Nanobody substitutions against a phosphatase

A tyrosine on a β-strand of the target phosphatase marks this site, where a nanobody loop was modelled lying backbone to backbone with the strand. All structures and binding outcomes here were computed, and none was measured.

Target sequence: MIKTIKGDLVKISDETSLFDVYIHGANCQSVMGAGVAAQIARRFPMVYKVDKESKLTPRQKLGKYTSCNFKNSVKHRIHFVNAYTQFTVGMGVQVDYMAIKDSFEAIRTTFGGCKLRFAMPMIGAGLGGGDWTKIKGIAEEVFKHEDMTVIEYDQKL

Starting nanobody: QVQLQESGGGLVQAGGSLRLSCAASERADSLFLVGWFRQGPGKEREFAAAIIWFSGRTYYADSVKGRFTISRDNDKNTVYLQMNSLKPDDTAVYYCAADKSYVYGRYKEEELYSYWGQGTQVTVSS

Co-folded model of the target and the binder:
Amino acid sequence: MIKTIKGDLVKISDETSLFDVYIHGANCQSVMGAGVAAQIARRFPMVYKVDKESKLTPRQKLGKYTSCNFKNSVKHRIHFVNAYTQFTVGMGVQVDYMAIKDSFEAIRTTFGGCKLRFAMPMIGAGLGGGDWTKIKGIAEEVFKHEDMTVIEYDQKL
Amino acid sequence: QVQLQESGGGLVQAGGSLRLSCAASERADSLFLVGWFRQGPGKEREFAAAIIWFSGRTYYADSVKGRFTISRDNDKNTVYLQMNSLKPDDTAVYYCAADKSYVYGRYKEEELYSYWGQGTQVTVSS
Repeated sequence: MIKTIKGDLVKISDETSLFDVYIHGANCQSVMGAGVAAQIARRFPMVYKVDKESKLTPRQKLGKYTSCNFKNSVKHRIHFVNAYTQFTVGMGVQVDYMAIKDSFEAIRTTFGGCKLRFAMPMIGAGLGGGDWTKIKGIAEEVFKHEDMTVIEYDQKL
Repeated sequence: QVQLQESGGGLVQAGGSLRLSCAASERADSLFLVGWFRQGPGKEREFAAAIIWFSGRTYYADSVKGRFTISRDNDKNTVYLQMNSLKPDDTAVYYCAADKSYVYGRYKEEELYSYWGQGTQVTVSS
């Protein structure tokens, strides 16, 4: 159902035509200063821009998403999605599992059933402090009829 | 830049039908959200309908639900608004609007649409 590959999501999204929709976990405070989020903001500033300019309050973001689309370096049109899976940043467990489920369902509602290839990192497992087995289980249920790939960061790359 | 051109407006009797068209310039595949707004005499501009370009998912204002249908033709880079069972209250200038981004659930807010057509007049006589 969900395939896992090793790689660098930011490089894959910019330099290949392997996937059509890239989902990353975002906080509701428009902070993209660390981890994969910082790399996304640096490489694709329009993804940060749509988050920052959304006119949603932080509470209104939780369990929702914002998105934009653009052609990457190989002229492939991709959609990049800020899934609001945690309210704030900080130490310890910051992910909100209901928000993960709600944001994934909102994304599937919009992008599902269109033969699009989805990719995401291990959302919520790193700095978000979440249980990846549980988060993967949520993703497997919500995206069960979709082509979803998890890109696990590989430090060797 | 995306450019939008509406057509199909005109005069129609109450109970009648019109179909509006919104032709997008050569970059329609970059659009995510396309909508129709309308401004009646002495009123503020209001949301009527929207469609997500690549999927065809649609949204409607309560005042037009069941009577208006928004659709798109990928090959012609065109969005349509089929308006049936027209009422005098539907008299307005109808504007096509679009944006390349999307804030989930926020399709009614005109400030989130970056591209606008010039408008086409629809007049419904009794």

Numbering is sequential along each chain. At the start, the binder's Tyr102 and Tyr104 (CDR3) made backbone hydrogen bonds with target Ser67 and Tyr65, respectively. Its Phe32 (CDR1) and Phe54 (CDR2) shared a patch formed by target His79, Thr110 and Phe111. Each trial modified the best design so far, and only improvements were carried forward.

1. Modelling suggested that, upon Ser101→Asp + Arg106→Leu, the binder lost affinity. Both CDR3 positions kept their contacts, and Asp101 added target Ser67, but the binder's Tyr102 lost its hold on the strand. A carboxylate may fit poorly beside target Val50 and Cys68, though neither substitution was isolated here.

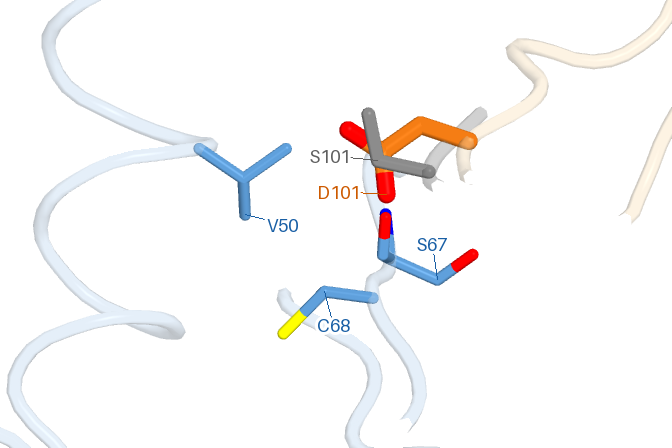
Ser101→Asp by target Val50, Ser67 and Cys68, with the old side chain gray, the new one orange and target residues blue. Here and below, any dashes link polar atoms that lie close in one sampled model; some don't hold up in repeat predictions, and the text doesn't count them.

2. The predicted consequence of Ser55→Tyr + Tyr102→Ser was greatly weakened binding. In CDR2, Tyr55 reached target Phe111, Cys114 and Leu116, while the binder's Phe54 lost the first two, suggesting competition for space. Ser102 kept its backbone bond but traded ring packing on target Tyr65 for a hydrogen bond.

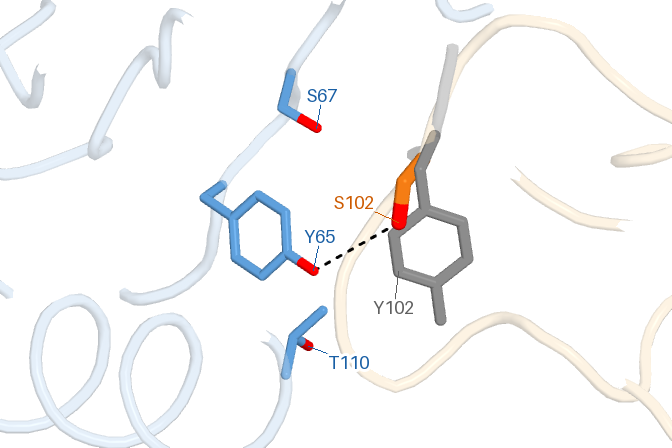
Tyr102→Ser by target Tyr65, Ser67 and Thr110.

3. Ser55→Thr + Glu111→Asp counted as a predicted loss for binding. The shorter Asp111 in CDR3 still touched target Lys55. Thr55 settled against target Cys114, which serine had only grazed, and the binder's Phe54 lost that contact.

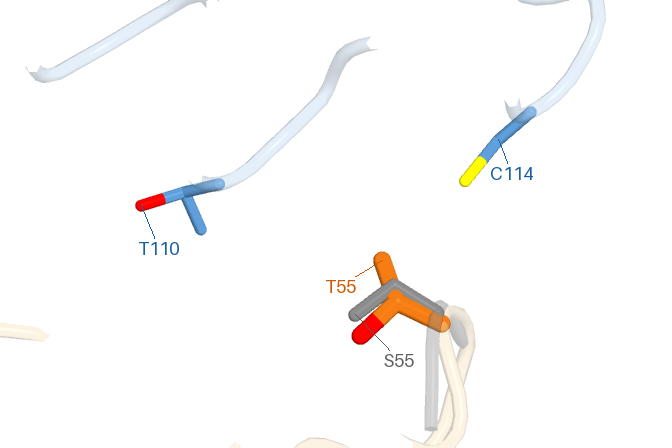
Ser55→Thr by target Thr110 and Cys114.

4. With Ser30→Lys in place, the target was predicted to be engaged far less well than by the best design so far. This CDR1 position lost its backbone hydrogen bond to target Asn69. The lysine lay near target Arg77, where like charges may have repelled.

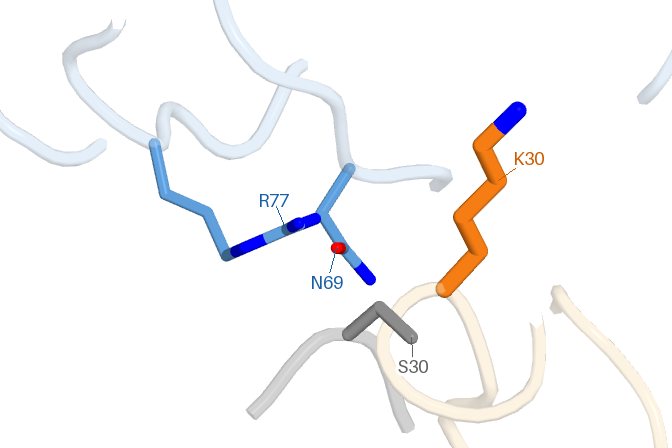
Ser30→Lys by target Asn69 and Arg77.

5. With Phe32→Trp, the binder appeared in the model to bind far more weakly. Phenylalanine had nestled against target His79, Thr110 and Phe111. The larger indole may not fit there, but the complex was too uncertain to show its contacts.

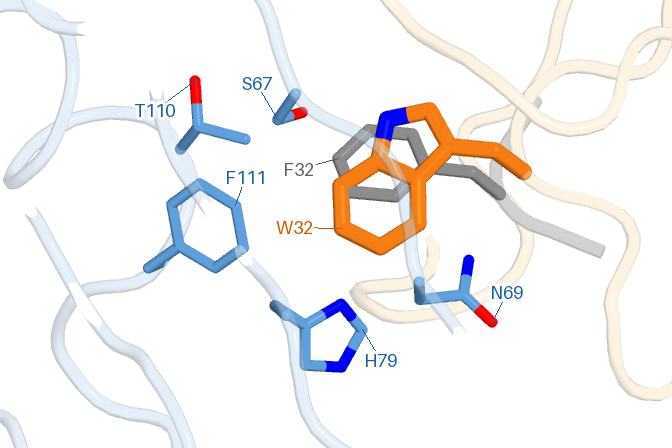
Phe32→Trp by target His79, Thr110 and Phe111.

6. When Lys100→Ile + Leu112→Gln was introduced, predicted binding improved, and both were kept. Ile100 in CDR3 preserved the backbone hydrogen bond to target Asn69, while Gln112 gave up leucine's contact with target Lys55. The contacts did not explain the gain, although shedding a positive charge may suit this lysine-rich surface.

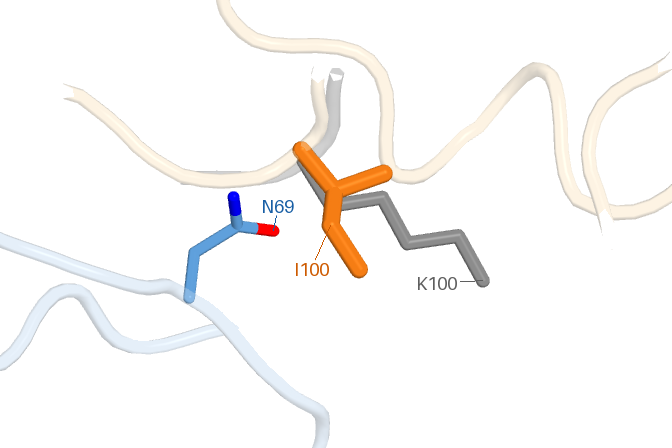
Lys100→Ile by target Asn69.

7. Modelling suggested that Tyr102→Thr cost the binder much of its affinity. Threonine still touched target Tyr65, but the backbone bond to target Ser67 disappeared. Binder Ile100 also lost target Asn69, and binder Asp29 lost a salt bridge to target Lys71, so the disturbance seemed to spread.

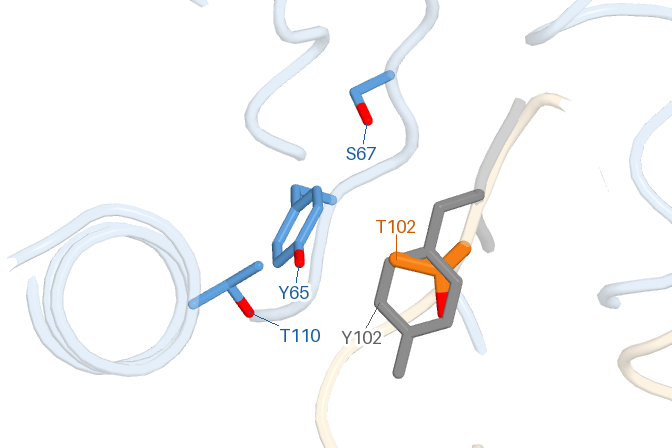
Tyr102→Thr by target Tyr65, Ser67 and Thr110.

8. The computed consequence of Phe32→Ala was much weaker binding. Alanine left the ring's patch and only brushed target Asn69, and the binder's Phe54 slipped off target Cys114 and Leu116. Together with the tryptophan result, this suggested a space sized for phenylalanine.

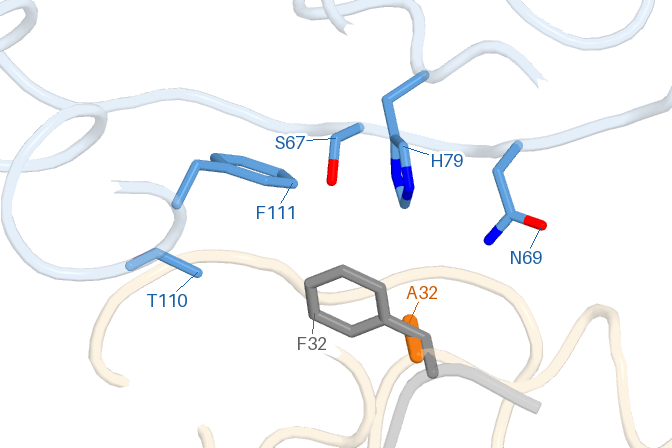
Phe32→Ala by target Asn69, His79, Thr110 and Phe111.

9. Ser101→Thr + Tyr102→Thr registered as a predicted setback for binding. Thr102 again lacked the backbone bond to target Ser67, while Thr101 lay more firmly against target Val50, Ser67 and Cys68 than serine had. The loss was milder than with Thr102 alone, so this packing may have partly compensated.

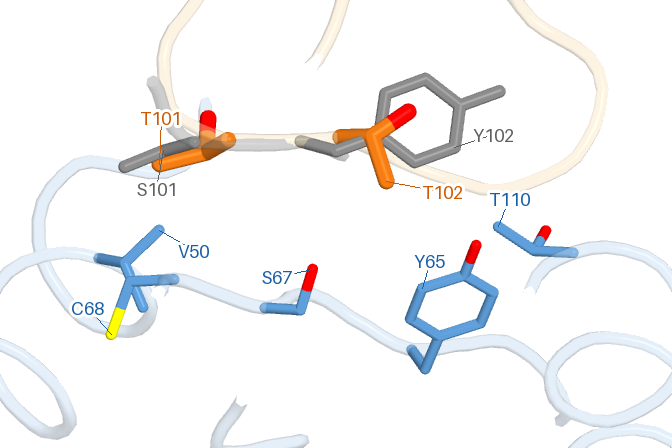
Ser101→Thr + Tyr102→Thr by target Val50, Tyr65, Ser67 and Cys68.

10. With Phe54→Lys in place, modelled engagement of the target was far poorer. The ring had covered target His79, Phe111, Cys114 and Leu116, whereas lysine kept only Leu116. A flexible, charged chain seemed a poor match for this largely nonpolar patch.

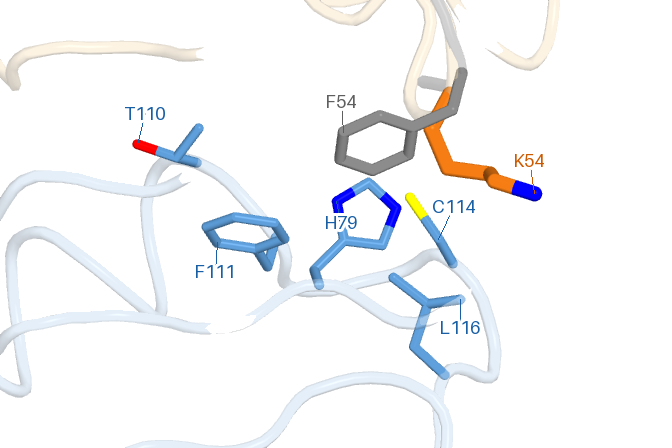
Phe54→Lys by target His79, Phe111, Cys114 and Leu116.

11. Carrying Tyr102→Phe, the binder fell far below the best design so far in predicted binding. The ring now rested on target Thr110 instead of Tyr65, and the backbone bond to target Ser67 was gone. Only a hydroxyl had been removed, so that group may help orient the ring.

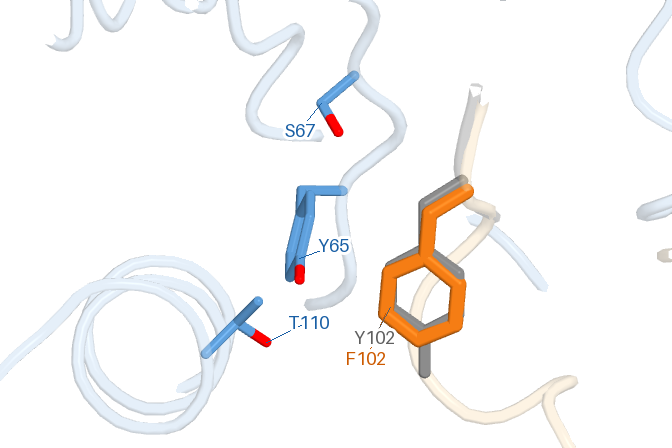
Tyr102→Phe by target Tyr65, Ser67 and Thr110.

12. When Phe54→Asn was introduced, computed binding declined sharply. Asparagine made a hydrogen bond to target His79 but left Phe111, Cys114 and Leu116. One polar contact apparently could not replace the ring's broad hydrophobic coverage.

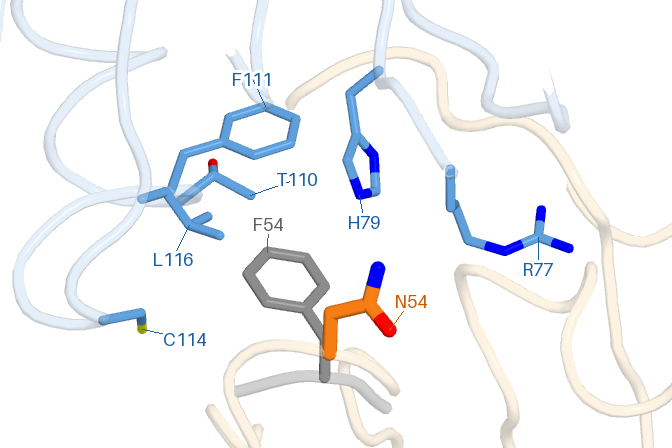
Phe54→Asn by target His79, Phe111, Cys114 and Leu116.

13. Modelling suggested that, upon Phe54→Lys + Tyr102→Leu, affinity dropped steeply. The pair removed the rings facing target Phe111 and Tyr65, and no reliable binding arrangement emerged. Lys54 had already been very costly alone, so leucine's share was unknown.

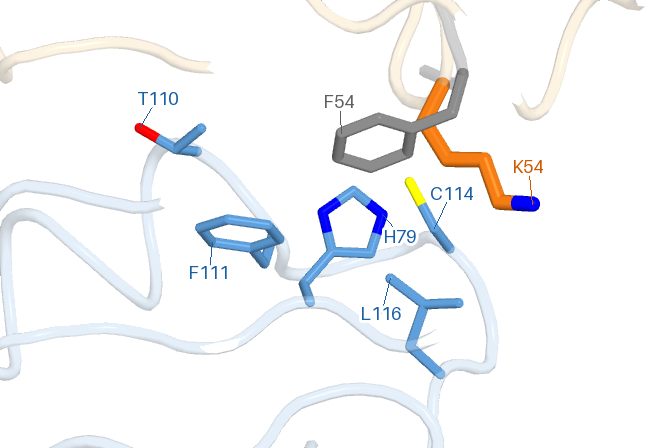
Phe54→Lys by target His79, Phe111, Cys114 and Leu116.

14. The expected consequence of Ser55→Thr alone was weakened binding. Threonine again met target Cys114, while binder Phe54 lost target Cys114 and Leu116, and binder Phe32 lost target His79. As with tyrosine here, added bulk seemed to displace more useful aromatic packing.

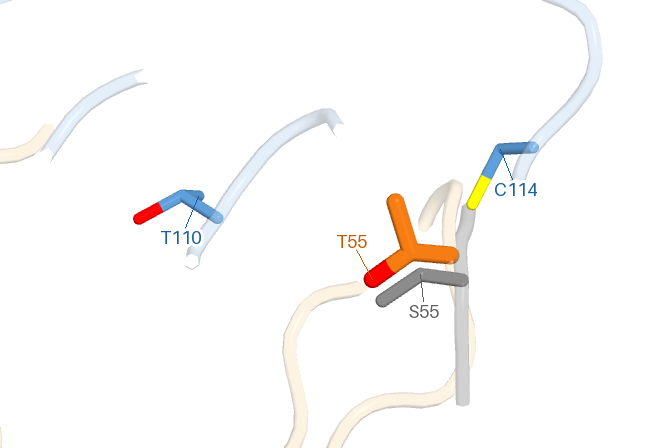
Ser55→Thr by target Thr110 and Cys114.

15. Val103→Thr counted as a predicted win for binding and was carried forward. This CDR3 residue stayed on target Leu56 and Thr66 but left target Ser54, and the salt bridge from binder Asp29 to target Lys71 was lost. The contacts did not explain the gain, but threonine keeps valine's shape and its hydroxyl may suit these partly polar surroundings.

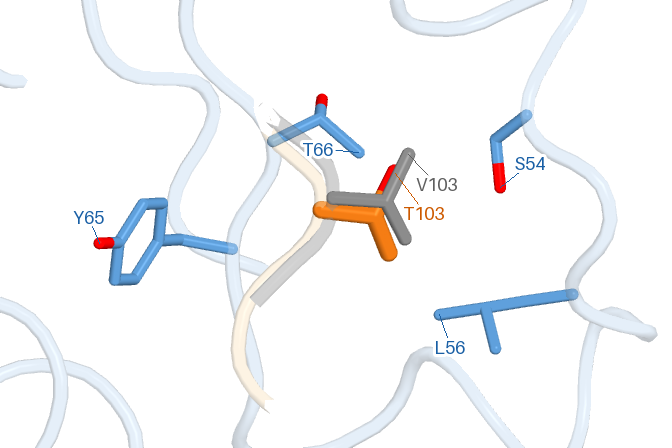
Val103→Thr by target Ser54, Leu56 and Thr66.

16. With Arg106→Leu in place, the target was predicted to be engaged better, and the substitution was kept. Both side chains lay against target Leu56, but leucine plausibly offered a better hydrophobic partner and removed a positive charge near target Lys55. This pointed to Asp101 as the liability in trial 1, although the background had since changed.

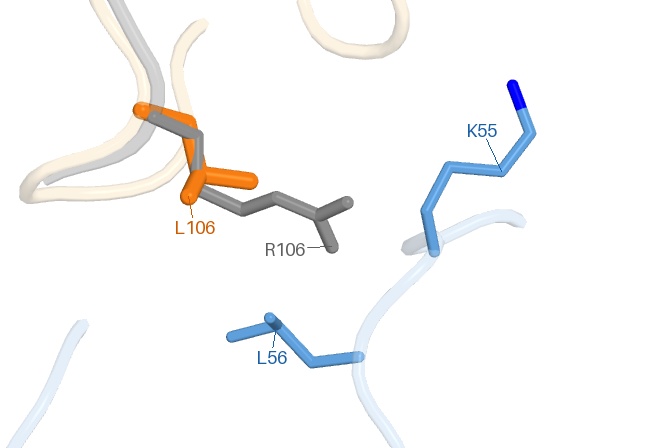
Arg106→Leu by target Lys55 and Leu56.

17. With Tyr102→Asn + Tyr104→Phe, the modelled binder trailed the best design so far by a wide margin. Both backbone bonds to the strand survived, but Asn102 replaced packing on target Tyr65 with a hydrogen bond. Phe104 kept target Tyr65 and Ala106 but lost Lys64. Earlier results made position 102 the likelier cause, without clearing Phe104.

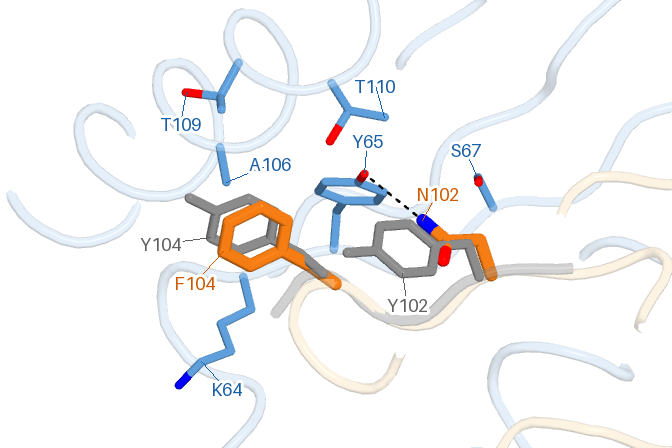
Tyr102→Asn + Tyr104→Phe by target Lys64, Tyr65, Ser67 and Ala106.

18. When Thr103→Ile was introduced, predicted binding declined. Isoleucine touched the same target residues, Leu56 and Thr66, while the binder's Ser101 lost target Cys68. Threonine had now outperformed both valine and isoleucine, suggesting a preference for a small, polar side chain.

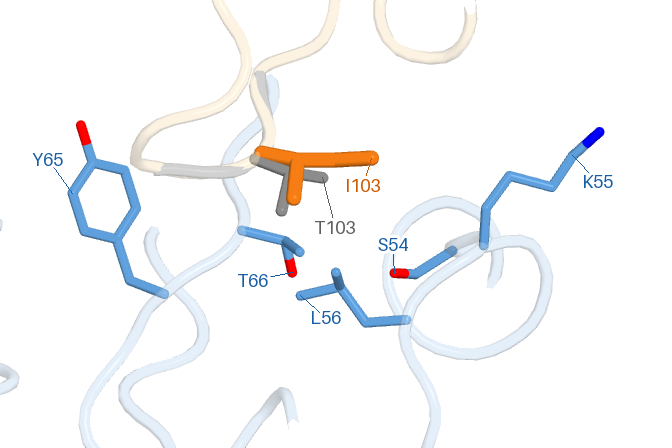
Thr103→Ile by target Leu56 and Thr66.

The best design overall came from trial 16 and carried Lys100→Ile + Val103→Thr + Arg106→Leu + Leu112→Gln. It was predicted to bind far better than the starting nanobody, with a confidently modelled interface.

Final nanobody: QVQLQESGGGLVQAGGSLRLSCAASERADSLFLVGWFRQGPGKEREFAAAIIWFSGRTYYADSVKGRFTISRDNDKNTVYLQMNSLKPDDTAVYYCAADISYTYGLYKEEEQYSYWGQGTQVTVSS

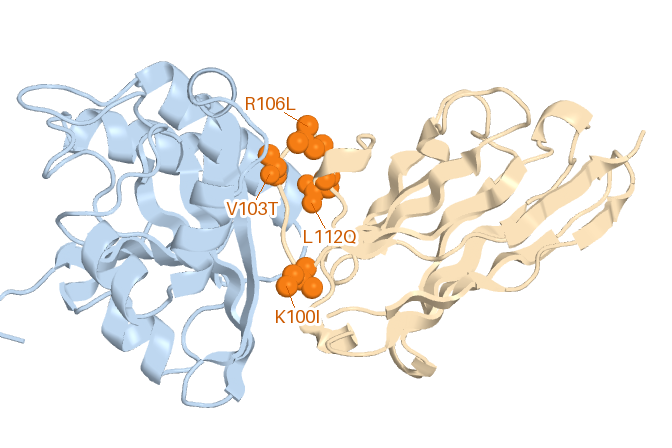
The final complex, with the target pale blue, the binder pale orange and side chains that differ from the start as orange spheres.

Against this target, the predictions favored a CDR3 paired with the strand at target Tyr65 and Ser67 through binder Tyr104 and Tyr102. Every design that replaced Tyr102 fared worse, even with phenylalanine. They also favored phenylalanines at binder positions 32 and 54, covering the patch around target Phe111, with a small serine at 55 leaving them room. Binder Asp29 and Arg57 were never varied, but in the final model Asp29 formed a salt bridge with target Arg77, and Arg57 hydrogen-bonded to the backbone of target Thr109, Thr110 and Gly112.

The predicted gains came around these anchors: threonine at binder position 103 and leucine at 106, both against target Leu56, and Ile100 with Gln112, tested only as a pair. The predictions argued against lysine at binder position 30, tryptophan or alanine at 32, polar or charged residues at 54, extra bulk at 55 or 103, and probably aspartate at 101.